Interviewer: How does an antibody grip a site that mixes greasy strands, charged side chains and a glycine tail offering little but backbone? That is the problem posed by the bacterial sulfur carrier protein ThiS.

The target sequence is: MTLTVNGEPHPWREGLTVAALLEEKTFSFPLKIVLVNKRLVKKGEQSATLLEDGDVVEVVHLIGGG

The starting antibody Fv, numbered sequentially along each chain, is: VH: EVQLVESGGGLVQPGGSLKLSCAASGFIDDDNWYHWVRQASGKGLEWVGRIMSKAVGYATAYAASMRGRLTISRDDSKNTAFLQMNSLKSDDTAMYYCVIKEGVEYNQWGQGTLVTVSS VL: DIVMTQSPLSLSVTPGEPASISCRSSQSLQVGPYLSLLEWYLQKPGQSPQPLIYLSSKRTSGVPDRFSGSGSGTDFTLKIIRVEAEDAGTYYCMQTAGLTSTFGQGTRLEIK

Predicted starting complex, target first:
Amino acid sequence: MTLTVNGEPHPWREGLTVAALLEEKTFSFPLKIVLVNKRLVKKGEQSATLLEDGDVVEVVHLIGGG
Amino acid sequence: EVQLVESGGGLVQPGGSLKLSCAASGFIDDDNWYHWVRQASGKGLEWVGRIMSKAVGYATAYAASMRGRLTISRDDSKNTAFLQMNSLKSDDTAMYYCVIKEGVEYNQWGQGTLVTVSS
Amino acid sequence: DIVMTQSPLSLSVTPGEPASISCRSSQSLQVGPYLSLLEWYLQKPGQSPQPLIYLSSKRTSGVPDRFSGSGSGTDFTLKIIRVEAEDAGTYYCMQTAGLTSTFGQGTRLEIK
Repeated sequence: MTLTVNGEPHPWREGLTVAALLEEKTFSFPLKIVLVNKRLVKKGEQSATLLEDGDVVEVVHLIGGG
Repeated sequence: EVQLVESGGGLVQPGGSLKLSCAASGFIDDDNWYHWVRQASGKGLEWVGRIMSKAVGYATAYAASMRGRLTISRDDSKNTAFLQMNSLKSDDTAMYYCVIKEGVEYNQWGQGTLVTVSS
Repeated sequence: DIVMTQSPLSLSVTPGEPASISCRSSQSLQVGPYLSLLEWYLQKPGQSPQPLIYLSSKRTSGVPDRFSGSGSGTDFTLKIIRVEAEDAGTYYCMQTAGLTSTFGQGTRLEIK
């Protein structure tokens, strides 16, 4: 049971949230755009947004002009 | 909601300096960036620069036309950003806006503070 | 800095008619496979600019659905399906993809 993060497989488990995923991936840059199945997941939603088996997650770090 | 109030504008002679302030109030996420944007009378918007959050070392960037004459700083204990401008020229005359951005979806503008550079 | 070019620079539209504003960047604004870091703003006369669109196509909270953004890479469009009198003002695109940000030169929309 896996999901995809930036094109790479990641283990999925029941109860996994977007916030927990970001912590597990140790993304070091604090400003991120997070998409789940092409849908934006806003920062305020991430701790309550559950991931499902087979989800496609894309994380883009904001390092430019903002 | 965040409210922004700019201050420190006024009349200054060419070659002079000014320090603008942007006081933020309300609920403020600790992962915010402050931007400065200016607009000369009857002209378009011009991005001046920004300062990132503490988490990314308060990194700054400046528009090429302004580089070397500006310093953006912030004091998180006062929820305030600053724009120090040096070697002012008449074409720096503009309304200066402060903008706070949080994430990709939230941005809030102040009402601006007018800077006039004239002898 | 990335150059942003808007067209037209001015247009006059009858109420209820559509309006379309183009924005072109000198470099790609794409981040990831389908996101573009492009914003649209409206500045009504005598006011601070207000955000309309972020990520090239997403409406900011409170923005009417008659506004839509589209495009990717270097070519972007803001459309207003049926222009209303309150839509008058100057529209700006802004890129946030580069180390610095830059605005387009603005498009003044007048309502006949």

Designer: Every structure and binding change here is computed by a model, not measured. Each trial is compared with the baseline, the best design so far.

Interviewer: The first claim is that light-chain G32P/L37Y binds better than the baseline. Do you agree?

Designer: No, it is predicted to bind worse. Both positions are in CDR-L1, where G32 grazes target V60 and L37 rests against target L62. The variant cannot be placed reliably, so its contacts offer no explanation. Proline restricts the backbone and tyrosine adds bulk, and either might disturb the fit.

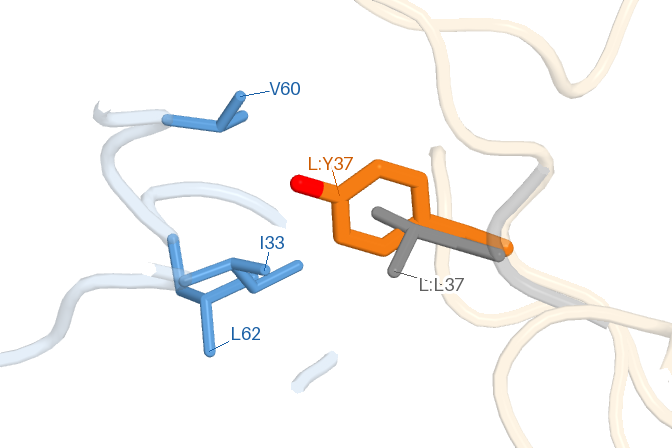
Light-chain L37Y, overlaid on the earlier pose near target I33, V60 and L62, with the old side chain gray, the new one orange and the target blue. These views use one predicted model apiece and draw its polar contacts as dashes; the text counts only contacts that most of the models share.

Interviewer: Does light-chain P33S/S101L improve binding?

Designer: No, predicted binding is about the same. Serine turns proline's contact with target E58 into a hydrogen bond, and leucine in CDR-L3 settles against target G65. Heavy-chain E102 gains a salt bridge to target K43, but light-chain T96 loses target G66.

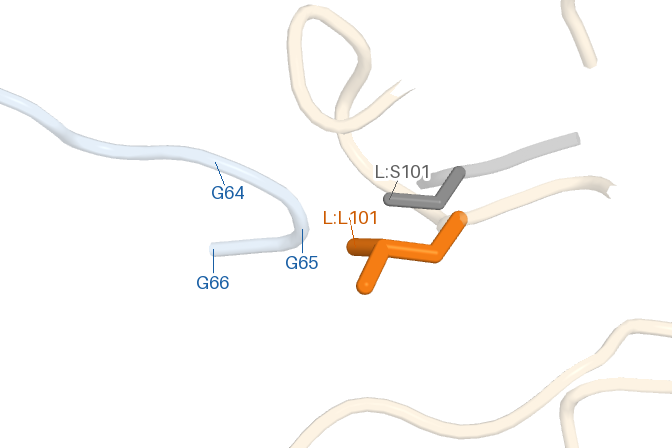
Light-chain S101L beside target G64, G65 and G66.

Interviewer: How would heavy-chain K101R/light-chain Y34H change engagement?

Designer: The model leaves it essentially unchanged. Arginine loses lysine's hydrogen bond to the target G66 backbone. Histidine keeps target K38 but gives up tyrosine's contact with target L35 and its hydrogen bond to E58. Those bonds seem dispensable here.

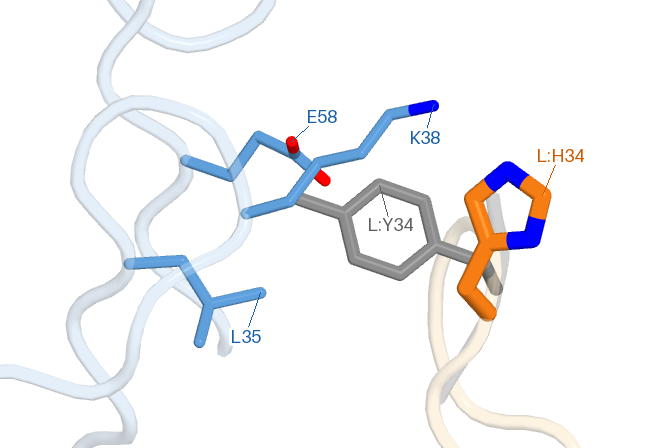
Light-chain Y34H with target L35, K38 and E58.

Interviewer: Is light-chain Y54L harmful or helpful?

Designer: Roughly neutral, by prediction. This framework tyrosine lies against target L40, whereas leucine finds no lasting partner. Heavy-chain E105 picks up L40, which may compensate.

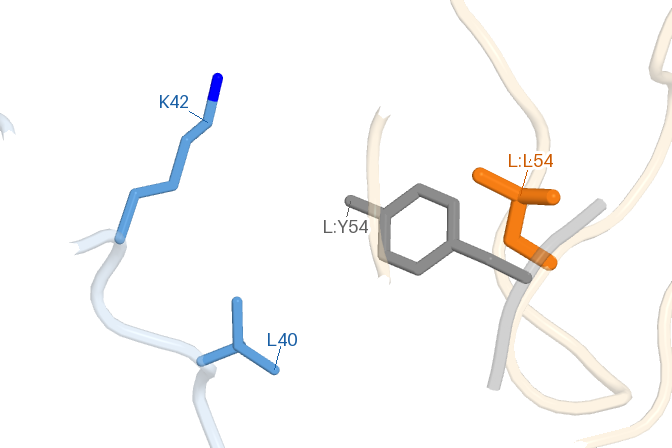
Light-chain Y54L near target L40 and K42.

Interviewer: Suppose I claim that light-chain L99I is a better binder.

Designer: I disagree; it is modelled as about equal. Both isomers only brush target G64 and G65 from CDR-L3, so moving the branch probably matters little.

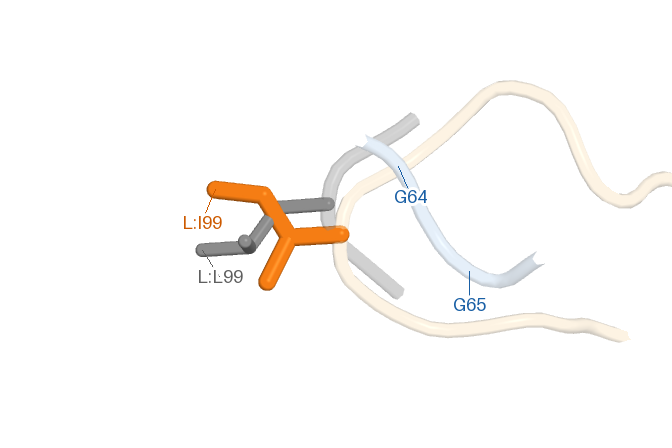
Light-chain L99I beside target G64 and G65.

Interviewer: Does the antibody bind better with heavy-chain V56I?

Designer: No, about the same in the model. The longer CDR-H2 side chain keeps target P30 and reaches F29, while heavy-chain H35 meets target G66. The added contact brings no clear benefit.

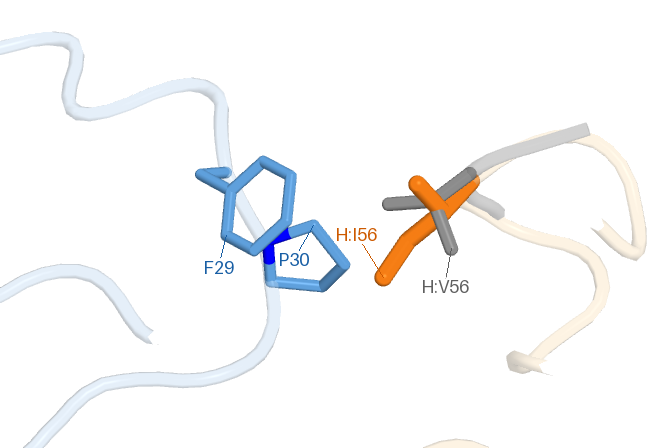
Heavy-chain V56I with target F29 and P30.

Interviewer: What would heavy-chain W33I do to engagement?

Designer: It strengthens predicted engagement and becomes the baseline. The CDR-H1 tryptophan spans target L31, L62, G65 and G66, while isoleucine keeps only G65. Light-chain G98 also loses its backbone hydrogen bond to G65. These losses don't explain the gain, though a smaller side chain may give the tail room.

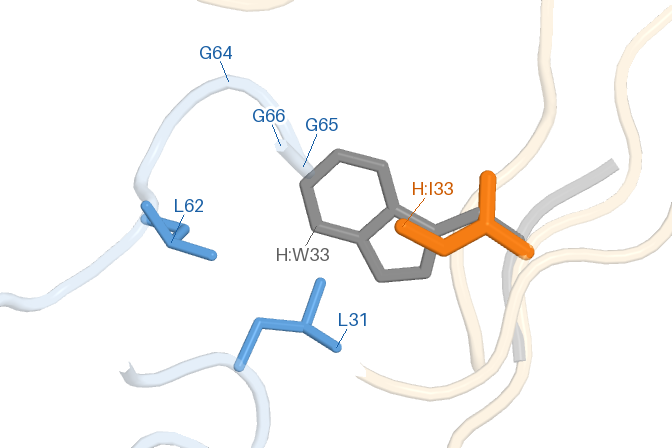
Heavy-chain W33I among target L31, L62, G64, G65 and G66.

Interviewer: Does light-chain G32H/K58Y harm or help the complex?

Designer: It is predicted to help, and both substitutions are carried forward. Where glycine hardly reaches target V60, histidine lies against target L35 and V60 and hydrogen-bonds to E58. Its ring plausibly suits a greasy patch bordered by an acid. Tyrosine in CDR-L2 keeps lysine's contact with target L40, without the charge.

Meanwhile, light-chain V31 and Y34 lose target V60 and L35 respectively, and heavy-chain K101 loses its bond to the tail. Neither substitution can take sole credit.

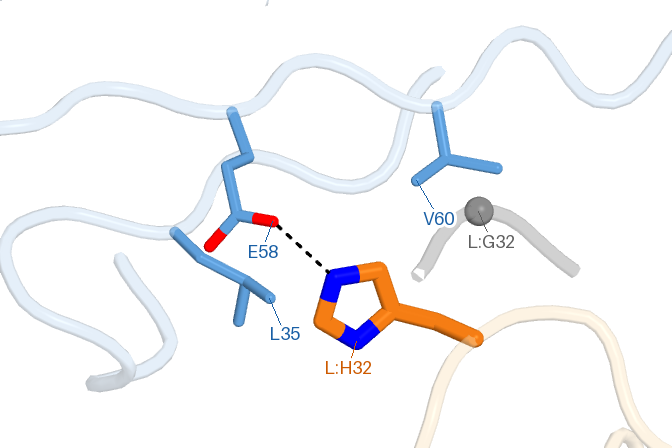
Light-chain G32H with target L35, E58 and V60.

Interviewer: Agree or disagree: heavy-chain E105Y/light-chain L55H beats the baseline?

Designer: Disagree; predicted binding is far worse. Tyrosine in CDR-H3 keeps target K42 and reaches L40, but loses glutamate's hydrogen bond to the target K43 backbone. Histidine keeps target I33 but loses L40, as does light-chain Y54. Removing an acid beside lysines could be costly, as could putting a polar ring on a greasy patch.

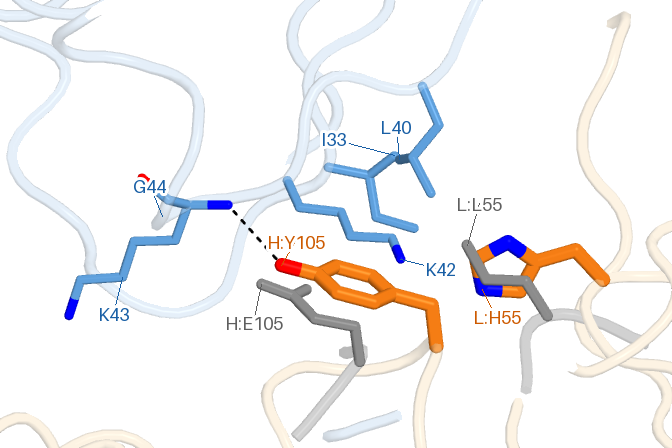
Heavy-chain E105Y and light-chain L55H with target I33, L40, K42, K43 and G44.

Interviewer: Is binding better with heavy-chain V56I/light-chain L99F?

Designer: No, it is expected to stay about the same. Valine already reaches target F29 and P30 in this baseline, and isoleucine does likewise. Phenylalanine, like leucine, only skims target G64. Heavy-chain I33 and M52 gain target L31 without evident benefit.

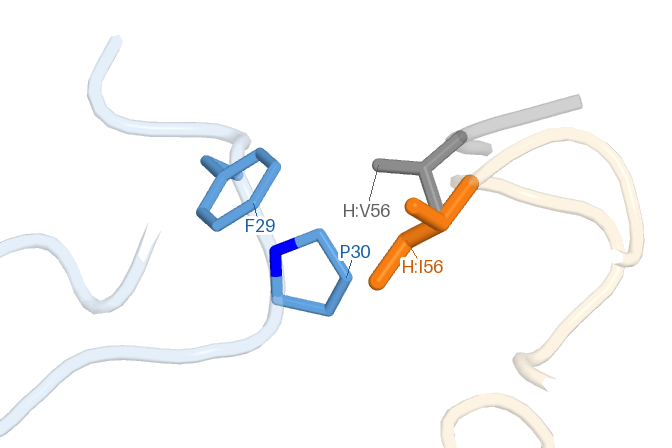
Heavy-chain V56I against target F29 and P30.

Interviewer: How does heavy-chain D31Y/K101Y affect engagement?

Designer: It weakens it in the model. Tyrosine at 31 keeps target P30 but cannot make aspartate's salt bridge to target K43. At 101, a faint contact with target G66 gives way to nothing stable, and light-chain T96 also loses G66. The lost charge pair is a plausible cause, though not an isolated one.

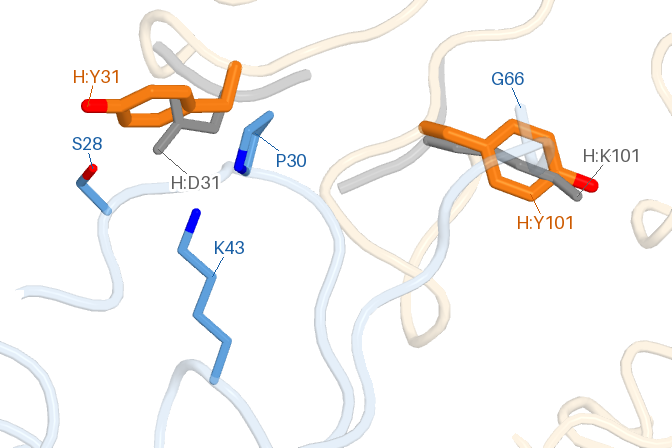
Heavy-chain D31Y and K101Y with target S28, P30, K43 and G66.

Interviewer: Is heavy-chain M52L/V104L helpful or harmful?

Designer: Neither, according to the prediction. Leucine at 52 loosens methionine's contact with target G65, while leucine at 104 keeps target I33 and adds L62. Both remain hydrophobic, and the small shifts may cancel.

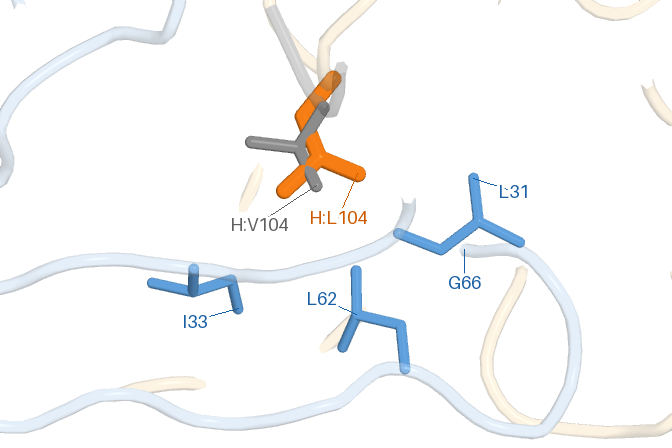
Heavy-chain V104L with target L31, I33, L62 and G66.

Interviewer: Would you accept the claim that heavy-chain M52K binds better?

Designer: No, the computed result is about equal. Lysine replaces methionine's contact with target G65 with hydrogen bonds to the I63 and G65 backbone. Light-chain V31 and L35 gain hydrophobic contacts, while light-chain T96 loses target G66. The new bonds may only repay the cost of taking lysine out of water.

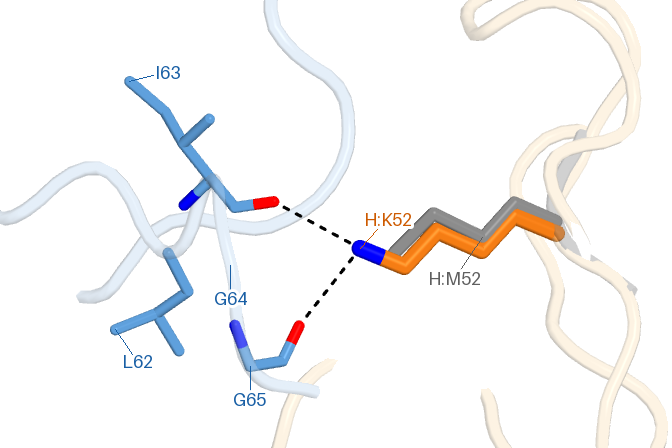
Heavy-chain M52K beside target L62, I63, G64 and G65.

Interviewer: Does heavy-chain V56Y/light-chain L55W give better binding?

Designer: No, far worse by prediction. Tyrosine trades target F29 for L31, keeps P30, and hydrogen-bonds to target H61 and the L31 backbone. Tryptophan retains target I33 and L40. However, light-chain H32 and L35 both lose target L35, and light-chain Y54 loses target L40. The large rings may push the light chain out of position.

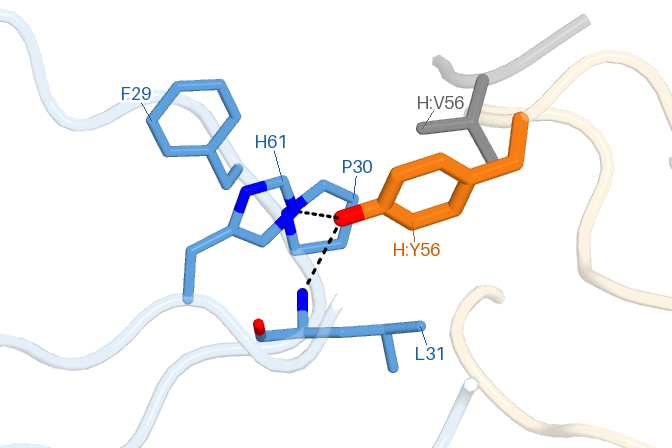
Heavy-chain V56Y with target F29, P30, L31 and H61.

Interviewer: How would engagement change with heavy-chain V56F/light-chain T96N?

Designer: It is predicted to weaken. Phenylalanine adds target L31 to valine's F29 and P30. Asparagine in CDR-L3 stays against target G66 but loses threonine's hydrogen bond to its backbone. Either the extra bulk or the more polar side chain could be responsible.

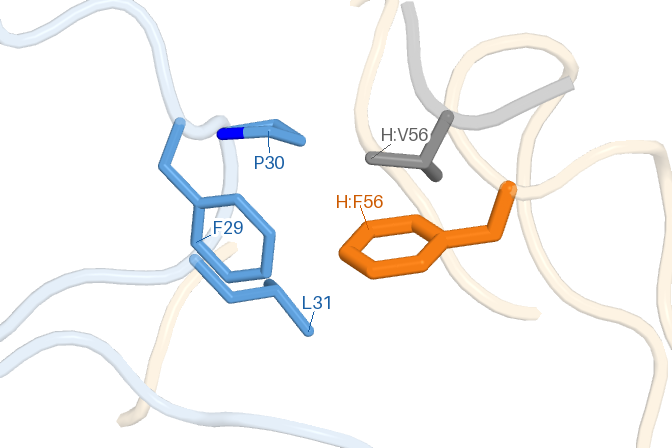
Heavy-chain V56F with target F29, P30 and L31.

Interviewer: Is heavy-chain G103S/light-chain T96I harmful or helpful?

Designer: Helpful in the model, and both join the baseline. Serine in CDR-H3 meets target K43, where glycine only grazed target L31. Isoleucine stays against target G66 without threonine's hydrogen bond, so that bond appears unnecessary. Heavy-chain I33 also gains target P30 and L31, and heavy-chain M52 gains target F29. Closer hydrophobic packing may explain the gain, but I can't divide it between the substitutions.

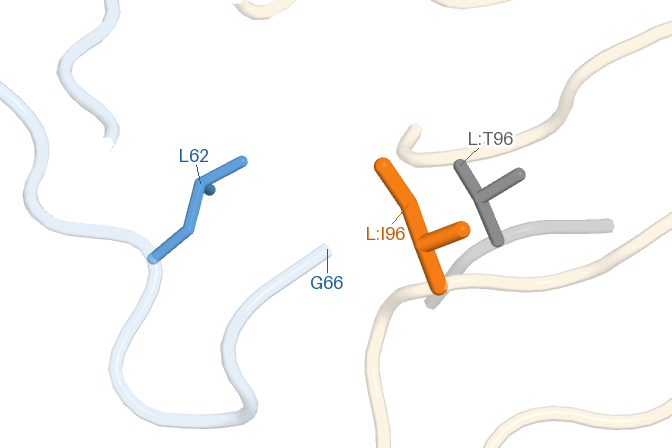
Light-chain T96I near target L62 and G66.

Interviewer: The claim is that heavy-chain D31N/A55L outdoes the baseline. Do you agree?

Designer: No, predicted binding is about equal. Asparagine keeps target P30 and adds a hydrogen bond to the target S28 backbone. Aspartate has no salt bridge in this baseline, which may make its charge expendable. Leucine, like alanine, scarcely reaches S28.

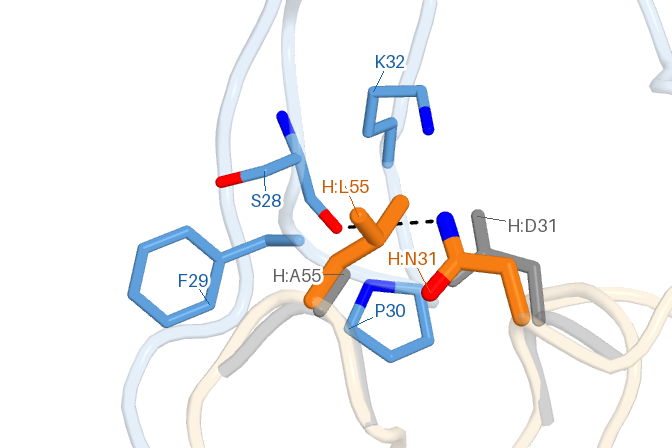
Heavy-chain D31N and A55L with target S28, F29, P30 and K32.

Interviewer: Which design is best overall?

Designer: The one carrying heavy-chain W33I/G103S and light-chain G32H/K58Y/T96I. It is predicted to bind far better than the start, with moderate confidence in the interface.

Its sequence is: VH: EVQLVESGGGLVQPGGSLKLSCAASGFIDDDNIYHWVRQASGKGLEWVGRIMSKAVGYATAYAASMRGRLTISRDDSKNTAFLQMNSLKSDDTAMYYCVIKESVEYNQWGQGTLVTVSS VL: DIVMTQSPLSLSVTPGEPASISCRSSQSLQVHPYLSLLEWYLQKPGQSPQPLIYLSSYRTSGVPDRFSGSGSGTDFTLKIIRVEAEDAGTYYCMQIAGLTSTFGQGTRLEIK

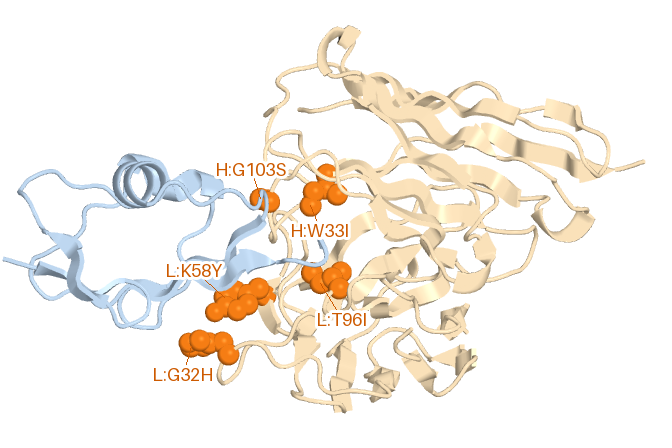
The final complex, with the target pale blue, the binder pale orange and the side chains that differ from the start as orange spheres.

Interviewer: So what does this target want from a binder?

Designer: The predictions favor moderate-sized hydrophobic side chains: heavy-chain I33, M52 and V56 around target F29, P30 and L31, and heavy-chain V104 with light-chain L37 and L55 over target I33, L62 and L40. Light-chain Y54 and Y58 also cover L40, and light-chain H32 supplies a ring that meets target L35 and bonds to E58.

Near target K42 and K43, they favor acidic or small polar residues, namely heavy-chain D29, E102, S103 and E105. The tail takes backbone hydrogen bonds from heavy-chain H35 and R50, with light-chain I96 against its end.

They disfavor tryptophan at heavy-chain 33. They also suggest avoiding rings at heavy-chain 56 or light-chain 55, and tyrosine in place of the acids near K43, although those substitutions appear only in pairs. Extra contacts or hydrogen bonds alone often leave predicted binding no better.